# Fitting a helical minibinder to a PadR-family surface

A surface that mixes aromatic rings, exposed backbone and basic side chains asks several things of a partner at once. Rings need cover, backbone groups need hydrogen bonds to replace those made with water, and charges need either solvent or a counter-charge. The target here presents such a surface. It is a transcription regulator PadR N-terminal domain-containing protein from Bacteroidota, and its partner is a helical minibinder of 80 residues.

Target sequence: MYKKLNDMENNTTSNEYVRGTLKTIVLNLLAEHDRMYGYEITQEVKDRTGGAIALTFGALYPVLHKLEQEGLLITESVEVDGRLRKYYSLTSPGNEVARAKTNDLERFVEAIKLLLAPRSLATD

Starting binder sequence: GPDEIAVVITRAADSVQEFGYEPHEIGEELFDLYQLFLDTYREIQATGDEALKRRLRRKLIRLARAIIRVVRRAIRLARQ

The predicted pose of the binder on its target:
Amino acid sequence: MYKKLNDMENNTTSNEYVRGTLKTIVLNLLAEHDRMYGYEITQEVKDRTGGAIALTFGALYPVLHKLEQEGLLITESVEVDGRLRKYYSLTSPGNEVARAKTNDLERFVEAIKLLLAPRSLATD
Amino acid sequence: GPDEIAVVITRAADSVQEFGYEPHEIGEELFDLYQLFLDTYREIQATGDEALKRRLRRKLIRLARAIIRVVRRAIRLARQ
Repeated sequence: MYKKLNDMENNTTSNEYVRGTLKTIVLNLLAEHDRMYGYEITQEVKDRTGGAIALTFGALYPVLHKLEQEGLLITESVEVDGRLRKYYSLTSPGNEVARAKTNDLERFVEAIKLLLAPRSLATD
Repeated sequence: GPDEIAVVITRAADSVQEFGYEPHEIGEELFDLYQLFLDTYREIQATGDEALKRRLRRKLIRLARAIIRVVRRAIRLARQ
């Protein structure tokens, strides 16, 4: 049941790297915006990365749900054209976690760049 | 079962993104329906009230049908 939904999340292209960073990506976007709804998150990631990262609905929903369960997001439901739209925003603990995780990821990316640099291009 | 319905609906919704192009209105409507579908699915799993479960299952089926209708509309537009 939960495992089947998690398995769908794991089947995306390039999923190893996106899966390991998706929580941080979501928290960072919500730290930059007052609130966002799910489709808007998928579009912002696509637009900012020029399509290099394309989040599916099936990959995104479990992350949003888990972050809400952990108290890092709160939700508001608003009626739009006869449908409920669920907006997500960071709680105070969510903002703290977002900052910490973004800093950690930035350091990790820099370390990886140094590790993967060709010997002739390893200088700044 | 209900787990299998959630998997099928998720695959259907994600397939619209694989068309490579969708109008924003379709994507917005689809995610709104999808998140409500999955929220309803989780509520069914969490409650022990059988009368509420029956009501939520009817809602779940209506949402699934609405999602499939939006997906079919997206496929039709992509083929033009």

At the outset, Asp14 and Gln17 on the binder's first helix hydrogen-bond to the target backbone between Leu55 and Gly58. The second helix lies across target Tyr39, Phe57 and Tyr61 and brings acidic side chains to target Arg83, Arg85 and Lys86. All structures and outcomes described here are computational predictions, assessed at the interface, and none is a measurement.

## Trial 1: Phe31Trp

Compared with the starting design, Phe31Trp is predicted to bind far more weakly. Binder Phe31, on the second helix, rests against target Gly38, Tyr39, Phe57 and Leu60. With the larger indole in its place, the binder cannot be positioned reliably, so there are no new contacts to explain the loss. The starting design stands.

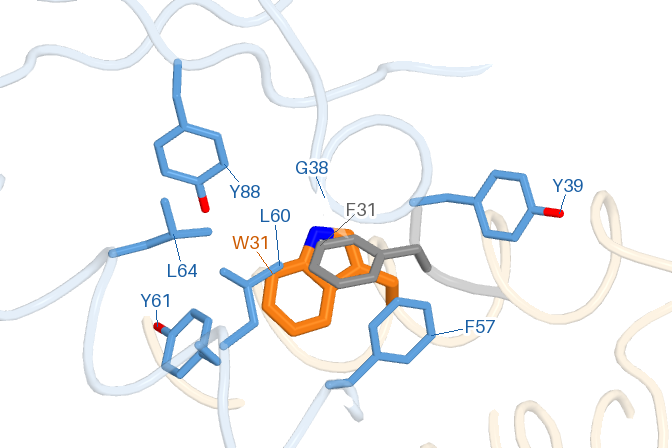
Phe31Trp, with the old side chain in gray, the new one in orange, and target residues including Tyr39, Phe57 and Leu60 in blue. Dashes in these pictures mark polar contacts in a single prediction; the text counts only contacts that most of the models share.

## Trial 2: Leu30Ile

The prediction for Leu30Ile is a large setback. Binder Leu30 lies against target Phe57, and the variant has no dependable bound arrangement. Isoleucine keeps the size and hydrophobicity but branches closer to the backbone, which may suit either the helix or the neighboring ring less well. Leucine stays.

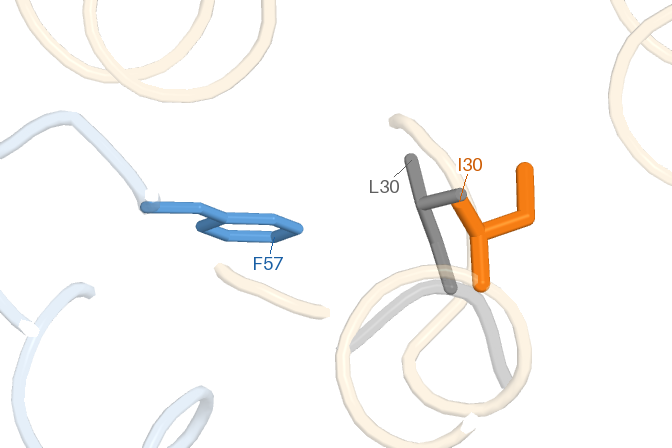
Leu30Ile beside target Phe57, with the variant overlaid on the earlier design's pose.

## Trial 3: Leu33Phe

Modelled binding after Leu33Phe is far worse than that of the best design so far. Binder Leu33, also on the second helix, has no persistent contact with the target, yet the mutation leaves the whole complex uncertain. A rigid ring might disturb local packing, although the contacts do not establish a cause. The mutation is dropped.

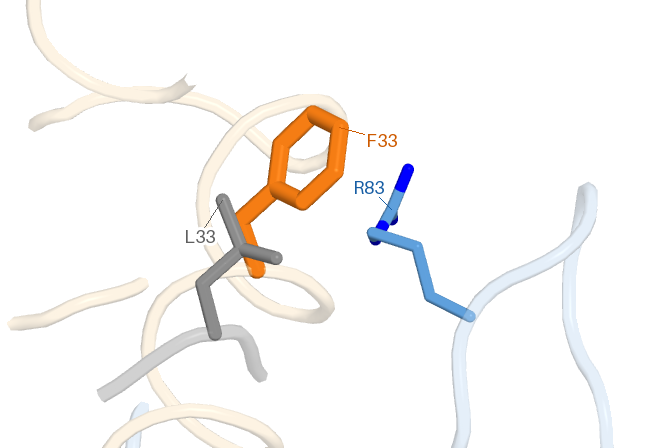
Leu33Phe near target Arg83, with the variant overlaid on the earlier design's pose.

## Trial 4: Glu22Leu

Against the best design so far, Glu22Leu is expected to bind better. Glu22, in a binder loop, hydrogen-bonds to target Tyr39, whereas leucine only grazes that residue. New packing therefore explains little. One possibility is that holding a carboxylate beside the ring costs more in lost hydration than the hydrogen bond repays. Leu22 is carried forward.

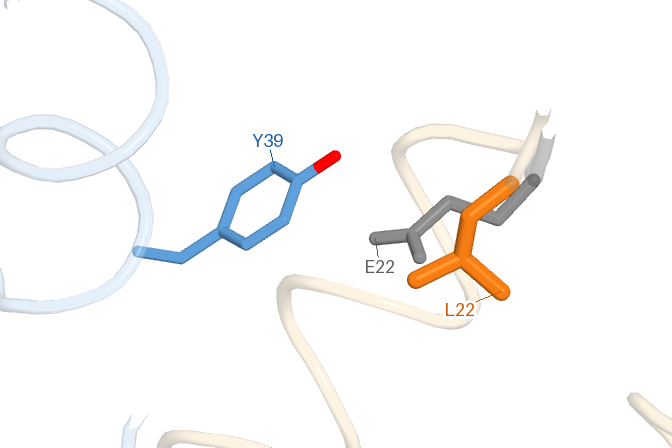
Glu22Leu beside target Tyr39.

## Trial 5: Ala13Val

After Ala13Val, the modelled interface is plausibly about as stable as before. Ala13, on the binder's first helix, just reaches target Phe57, and valine makes fuller contact. The added nonpolar cover may be offset by valine's weaker preference for helices. Alanine remains in the best design so far.

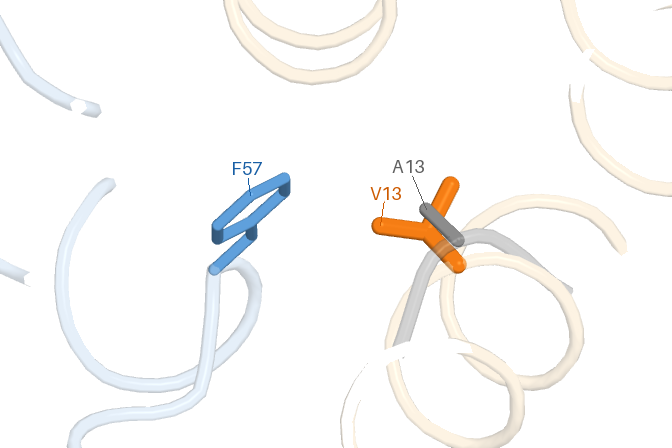
Ala13Val beside target Phe57.

## Trial 6: Tyr34Glu

Set beside the best design so far, Tyr34Glu gives weaker predicted binding. Tyr34, on the binder's second helix, covers target Phe57 and Gly58, while glutamate reaches only Phe57. Binder Asp14 gains a hydrogen bond to target Thr56, but Asp14 and Gln17 lose their bonds to the backbone of target Phe57 and Leu55, respectively. A flexible, charged group seems a poor substitute for a broad ring here, and tyrosine is retained.

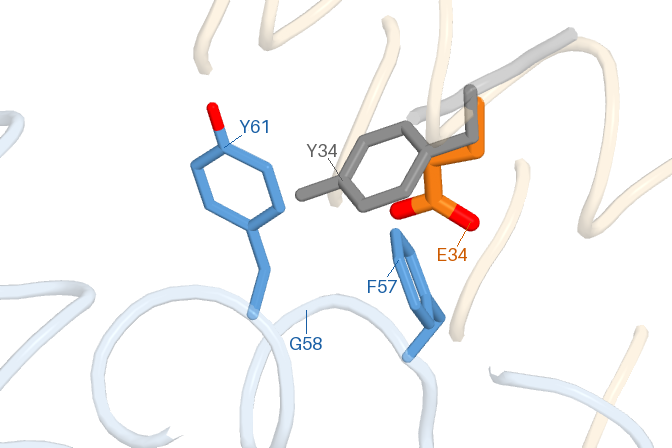
Tyr34Glu with target Phe57, Gly58 and Tyr61.

## Trial 7: Tyr34Ile

Tyr34Ile amounts to a computed setback. Isoleucine also keeps contact with target Phe57 and loses Gly58, and a new contact between binder Gln35 and target Tyr88 does not make up the difference. Hydrophobicity alone appears insufficient. Glycine leaves its backbone open to a flat partner, which a short, branched side chain probably cannot imitate. Tyr34 again stays.

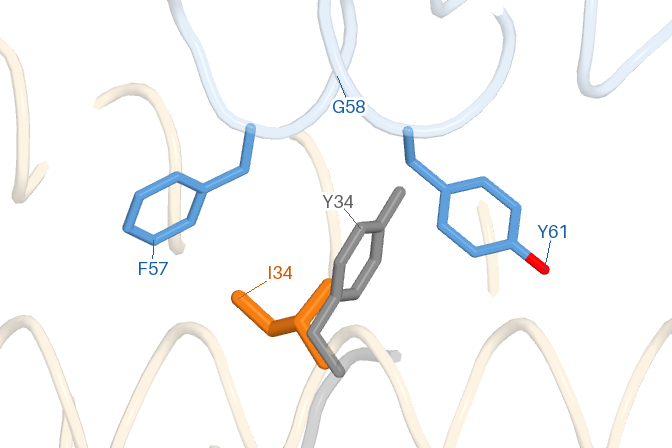
Tyr34Ile with target Phe57, Gly58 and Tyr61.

## Trial 8: Phe31Trp

Predicted binding after Phe31Trp, now made alongside Leu22, is better than that of the best design so far. The indole keeps the phenyl ring's contacts with target Gly38, Tyr39, Phe57 and Leu60 and extends to Tyr37, Tyr61 and Leu64. This wider burial plausibly outweighs the loss of binder Glu28's hydrogen bond and packing with target Tyr37. Trp31 is carried forward.

The same mutation fares very poorly in trial 1, where the background differs only at binder position 22. The contacts do not reveal why, but the comparison warns that a result in one sequence may not transfer even to a close relative.

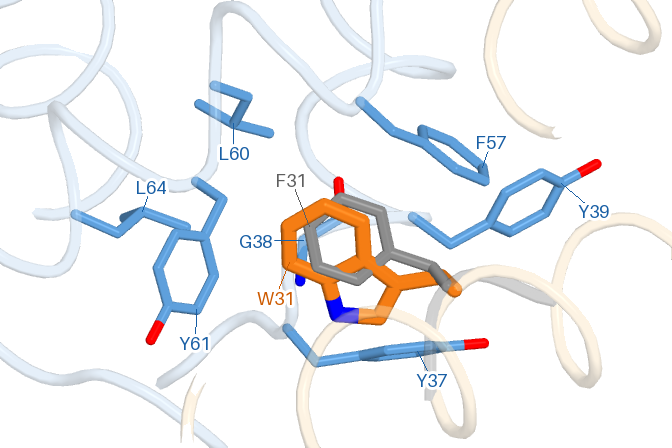
Phe31Trp among target Tyr37, Gly38, Tyr39, Phe57, Leu60, Tyr61 and Leu64.

## Trial 9: Val7Tyr, His24Met and Tyr41Phe

Relative to the best design so far, the combination of Val7Tyr, His24Met and Tyr41Phe is predicted to bind worse. Binder positions 7 and 41 make no lasting target contact before or after. His24, on the binder's second helix, hydrogen-bonds to target Tyr39, which methionine merely brushes, and binder Gln35 also loses contact with target Tyr61. The missing hydrogen bond is a reasonable suspect, but the effects cannot be separated. None of the mutations is kept.

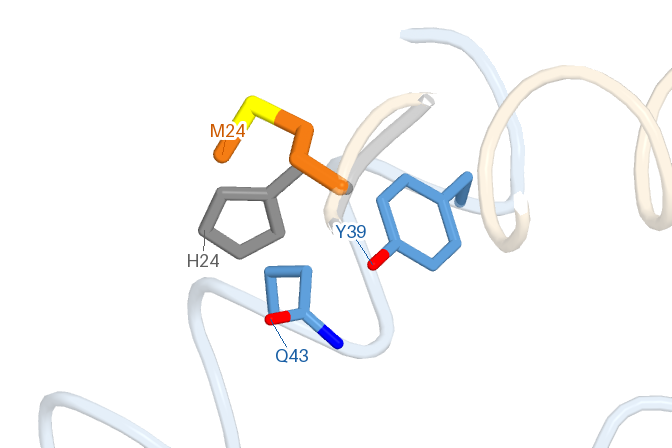
His24Met with target Tyr39 and Gln43.

## Trial 10: Gln35Tyr

With Gln35Tyr, the computed interface is plausibly much less stable. Binder Gln35 fits among target Tyr61, Lys86 and Tyr88 and hydrogen-bonds to the last. Tyrosine instead meets target Tyr61, Pro62 and His65, and the binder shifts. A salt bridge forms between binder Glu25 and target Arg85, but binder His24 and Glu28 lose interactions with target Tyr39, and binder Glu29 leaves target Arg83. The ring seems to be accommodated only by displacing the helix, and glutamine is retained.

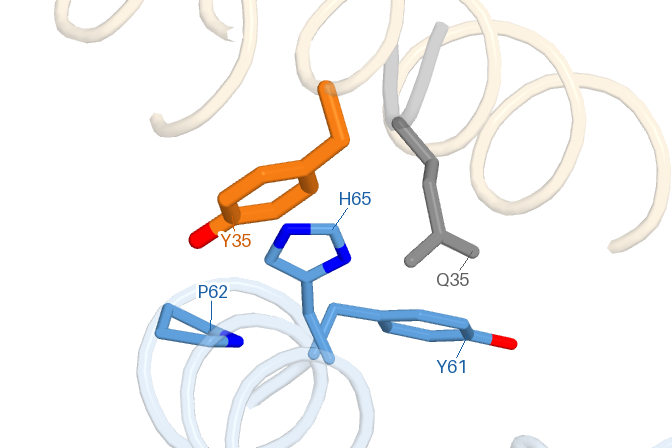
Gln35Tyr with target Tyr61, Pro62 and His65, with the old binder superimposed on the new pose.

## Trial 11: His24Phe

His24Phe is weaker in predicted binding than the best design so far. Phenylalanine lies against target Tyr39 but cannot form histidine's hydrogen bond, and the design falls behind even though binder Glu28 regains its interactions with target Tyr37. In agreement with trial 9, this suggests that position 24 serves better as a polar partner than as nonpolar cover. His24 stays.

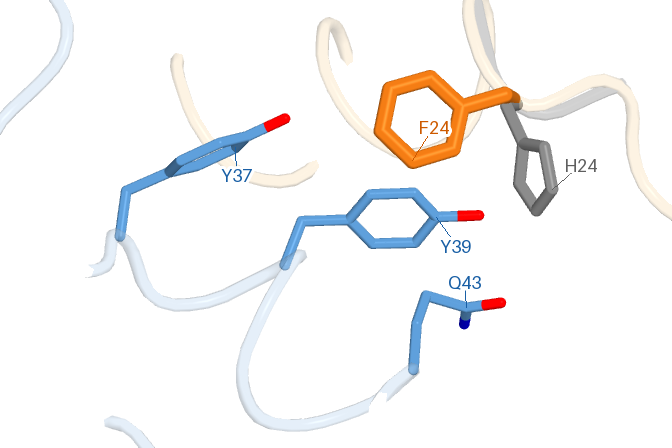
His24Phe with target Tyr37, Tyr39 and Gln43.

## Trial 12: Asp14Gly, Gln17Leu and Asp32Glu

Taken together, Asp14Gly, Gln17Leu and Asp32Glu are a large predicted setback. Binder Asp14 and Gln17 normally hydrogen-bond to the backbone around target Phe57, and binder Asp32 pairs with target Arg83 and Arg85. No trustworthy placement emerges for the variant. Glycine and leucine cannot make side-chain hydrogen bonds, glycine may loosen the helix, and glutamate moves the charge outward. Any of these could contribute, and all three mutations are discarded.

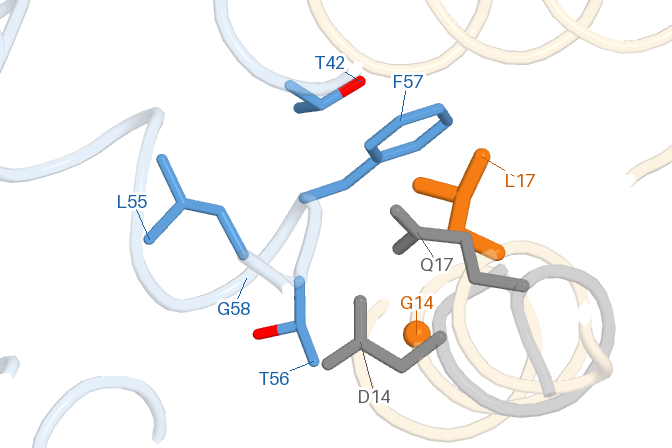
Gln17Leu and Asp14Gly near target Thr42 and Leu55 through Gly58, with the variant overlaid on the earlier design's pose.

## Trial 13: Ala13Val, Leu36Glu and Leu38Met

After Ala13Val, Leu36Glu and Leu38Met, expected binding is better than that of the best design so far. Val13 settles against target Phe57, which alanine scarcely reaches. On the second helix, Glu36 lightly touches target Leu84 where leucine has no regular partner, and Met38 takes over leucine's contact with target Tyr61. Binder Asp32 and Leu33 also gain packing against target Arg83, as binder Asp39 does against target Tyr61.

A flexible methionine and an added negative charge near the basic strand may help the helix seat more closely. Ala13Val alone is neutral in an earlier background, and the other mutations are not tested singly, so the credit belongs to the set. All three are carried forward.

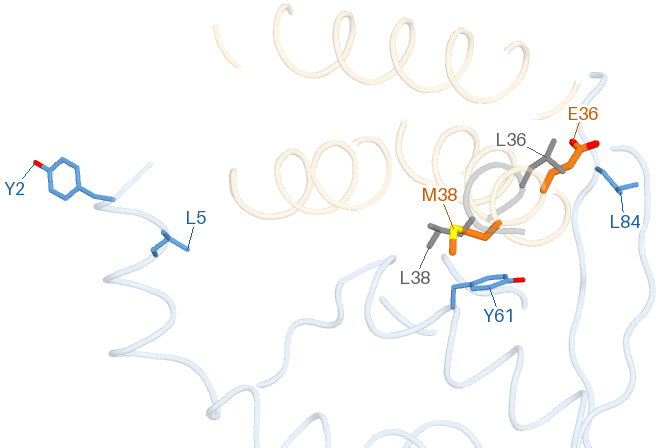
Leu38Met and Leu36Glu with target Tyr2, Leu5, Tyr61 and Leu84.

## Trial 14: Trp31Val

Versus the best design so far, Trp31Val is modelled to bind worse. Valine retains contact with target Gly38, Tyr39 and Phe57 but gives up Tyr37, Leu60, Tyr61 and Leu64. The binder moves and forms some new hydrogen bonds, while its Val13 leaves target Phe57 and its Asp14 and Gln17 lose bonds to the target backbone. The large ring thus appears to help set the binder's position as well as bury surface. Trp31 is kept.

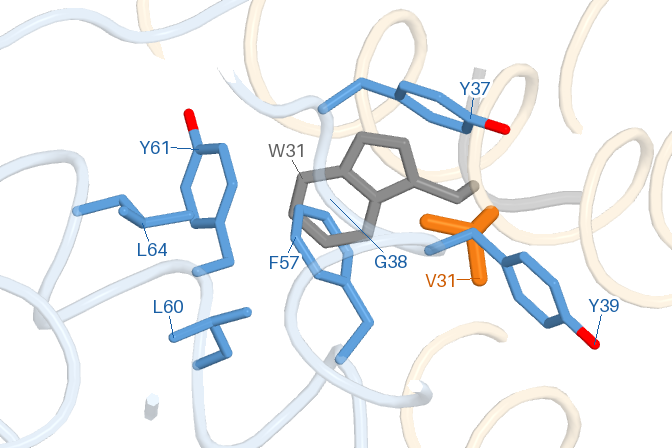
Trp31Val among target residues including Tyr39, Phe57, Leu60, Tyr61 and Leu64.

## Trial 15: Gln17Asn

The predicted interface after Gln17Asn is plausibly about as stable as it was. Binder Gln17 hydrogen-bonds to the backbone of target Leu55 and Phe57 and rests against Thr56 and Phe57. The shorter asparagine only skims these residues. The contacts do not explain why this costs so little, though exposed hydrogen bonds often yield little net benefit because water competes for them. Gln17 remains.

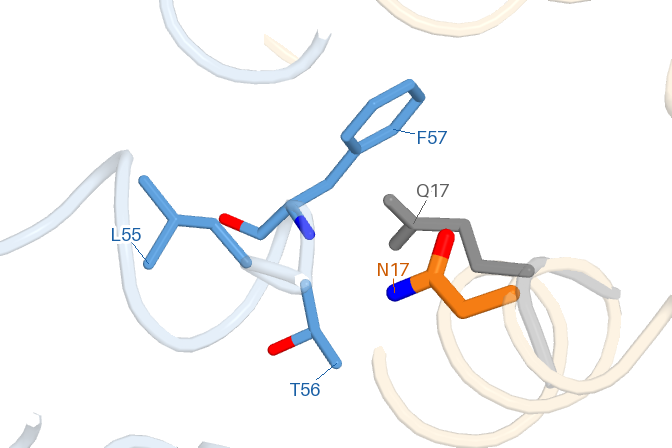
Gln17Asn with target Leu55, Thr56 and Phe57, with the old binder superimposed on the new pose.

## Trial 16: Tyr34Phe

Tyr34Phe and the best design so far are roughly equivalent in computed binding. Phenylalanine preserves the contacts with target Phe57 and Gly58, although packing lapses between binder Leu33 and target Arg83 and between binder Asp39 and target Tyr61. The ring, rather than its hydroxyl, seems to be the useful part of the side chain. With no gain, tyrosine stays.

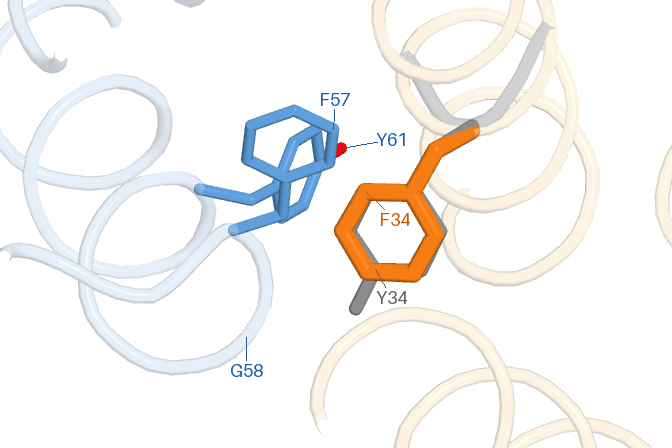
Tyr34Phe with target Phe57, Gly58 and Tyr61.

## Trial 17: Tyr34Asn

For Tyr34Asn, the prediction is a setback. The small amide loses target Gly58 and makes only glancing contact with Phe57. Glutamate, isoleucine and asparagine differ widely in chemistry, yet all fail to span this patch and all fare worse, which supports a preference for an aromatic face. Tyr34 is retained.

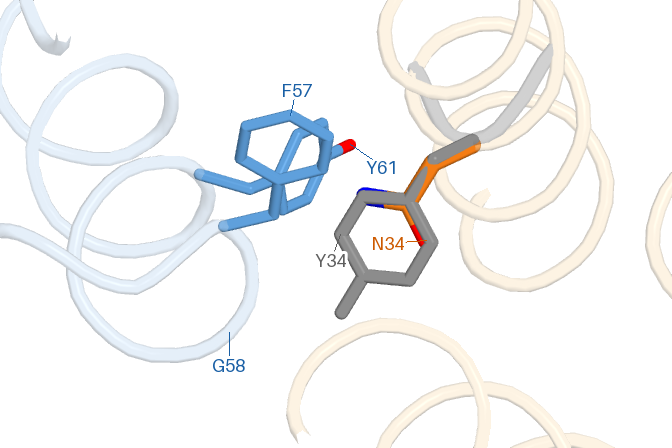
Tyr34Asn with target Phe57, Gly58 and Tyr61.

## The resulting design

The best design overall is that of trial 13, which carries Ala13Val, Glu22Leu, Phe31Trp, Leu36Glu and Leu38Met. It is predicted to bind far better than the starting design, and its interface is modelled with confidence.

Final binder sequence: GPDEIAVVITRAVDSVQEFGYLPHEIGEELWDLYQEFMDTYREIQATGDEALKRRLRRKLIRLARAIIRVVRRAIRLARQ

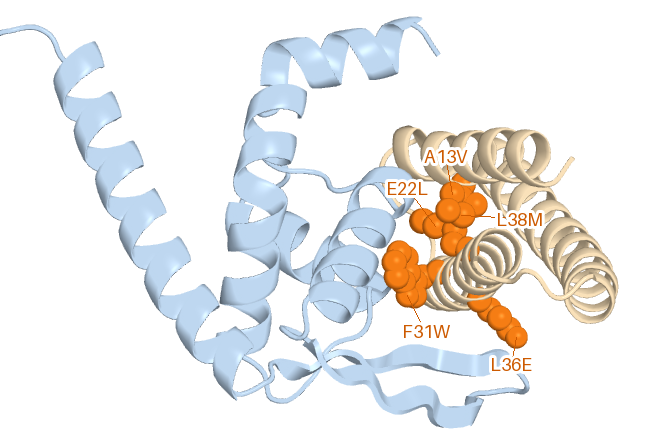
The whole final complex, with the target in pale blue, the binder in pale orange, and side chains that differ from the start as orange spheres.

## What this target asks of a binder

The predictions favor an aromatic center on the binder's second helix. Tryptophan at position 31 spans the target surface from Tyr37 to Leu64, although its benefit appears only with leucine in place of glutamate at binder position 22. Position 34 takes tyrosine or phenylalanine to cover target Phe57 and Gly58, with binder Leu30 alongside. Binder Val13, Glu36 and Met38 are favored as a group.

Around this center, the preferred designs keep polar partners: binder His24 for target Tyr39, Asp14 for the backbone of target Phe57 and Gly58, either amide at position 17, and glutamine at position 35. They also retain binder Asp32 opposite target Arg83 and Arg85, and binder Asp39 opposite target Lys86, though no trial isolates the value of any of these aspartates.

The predictions disfavor giving up the ring at binder position 31 or 34, putting isoleucine at 30, adding a ring at 33 or 35, making position 24 nonpolar, and altering the polar residues at 14, 17 and 32 together. On this surface, added bulk is expected to help most where it extends the packing while leaving the binder in place.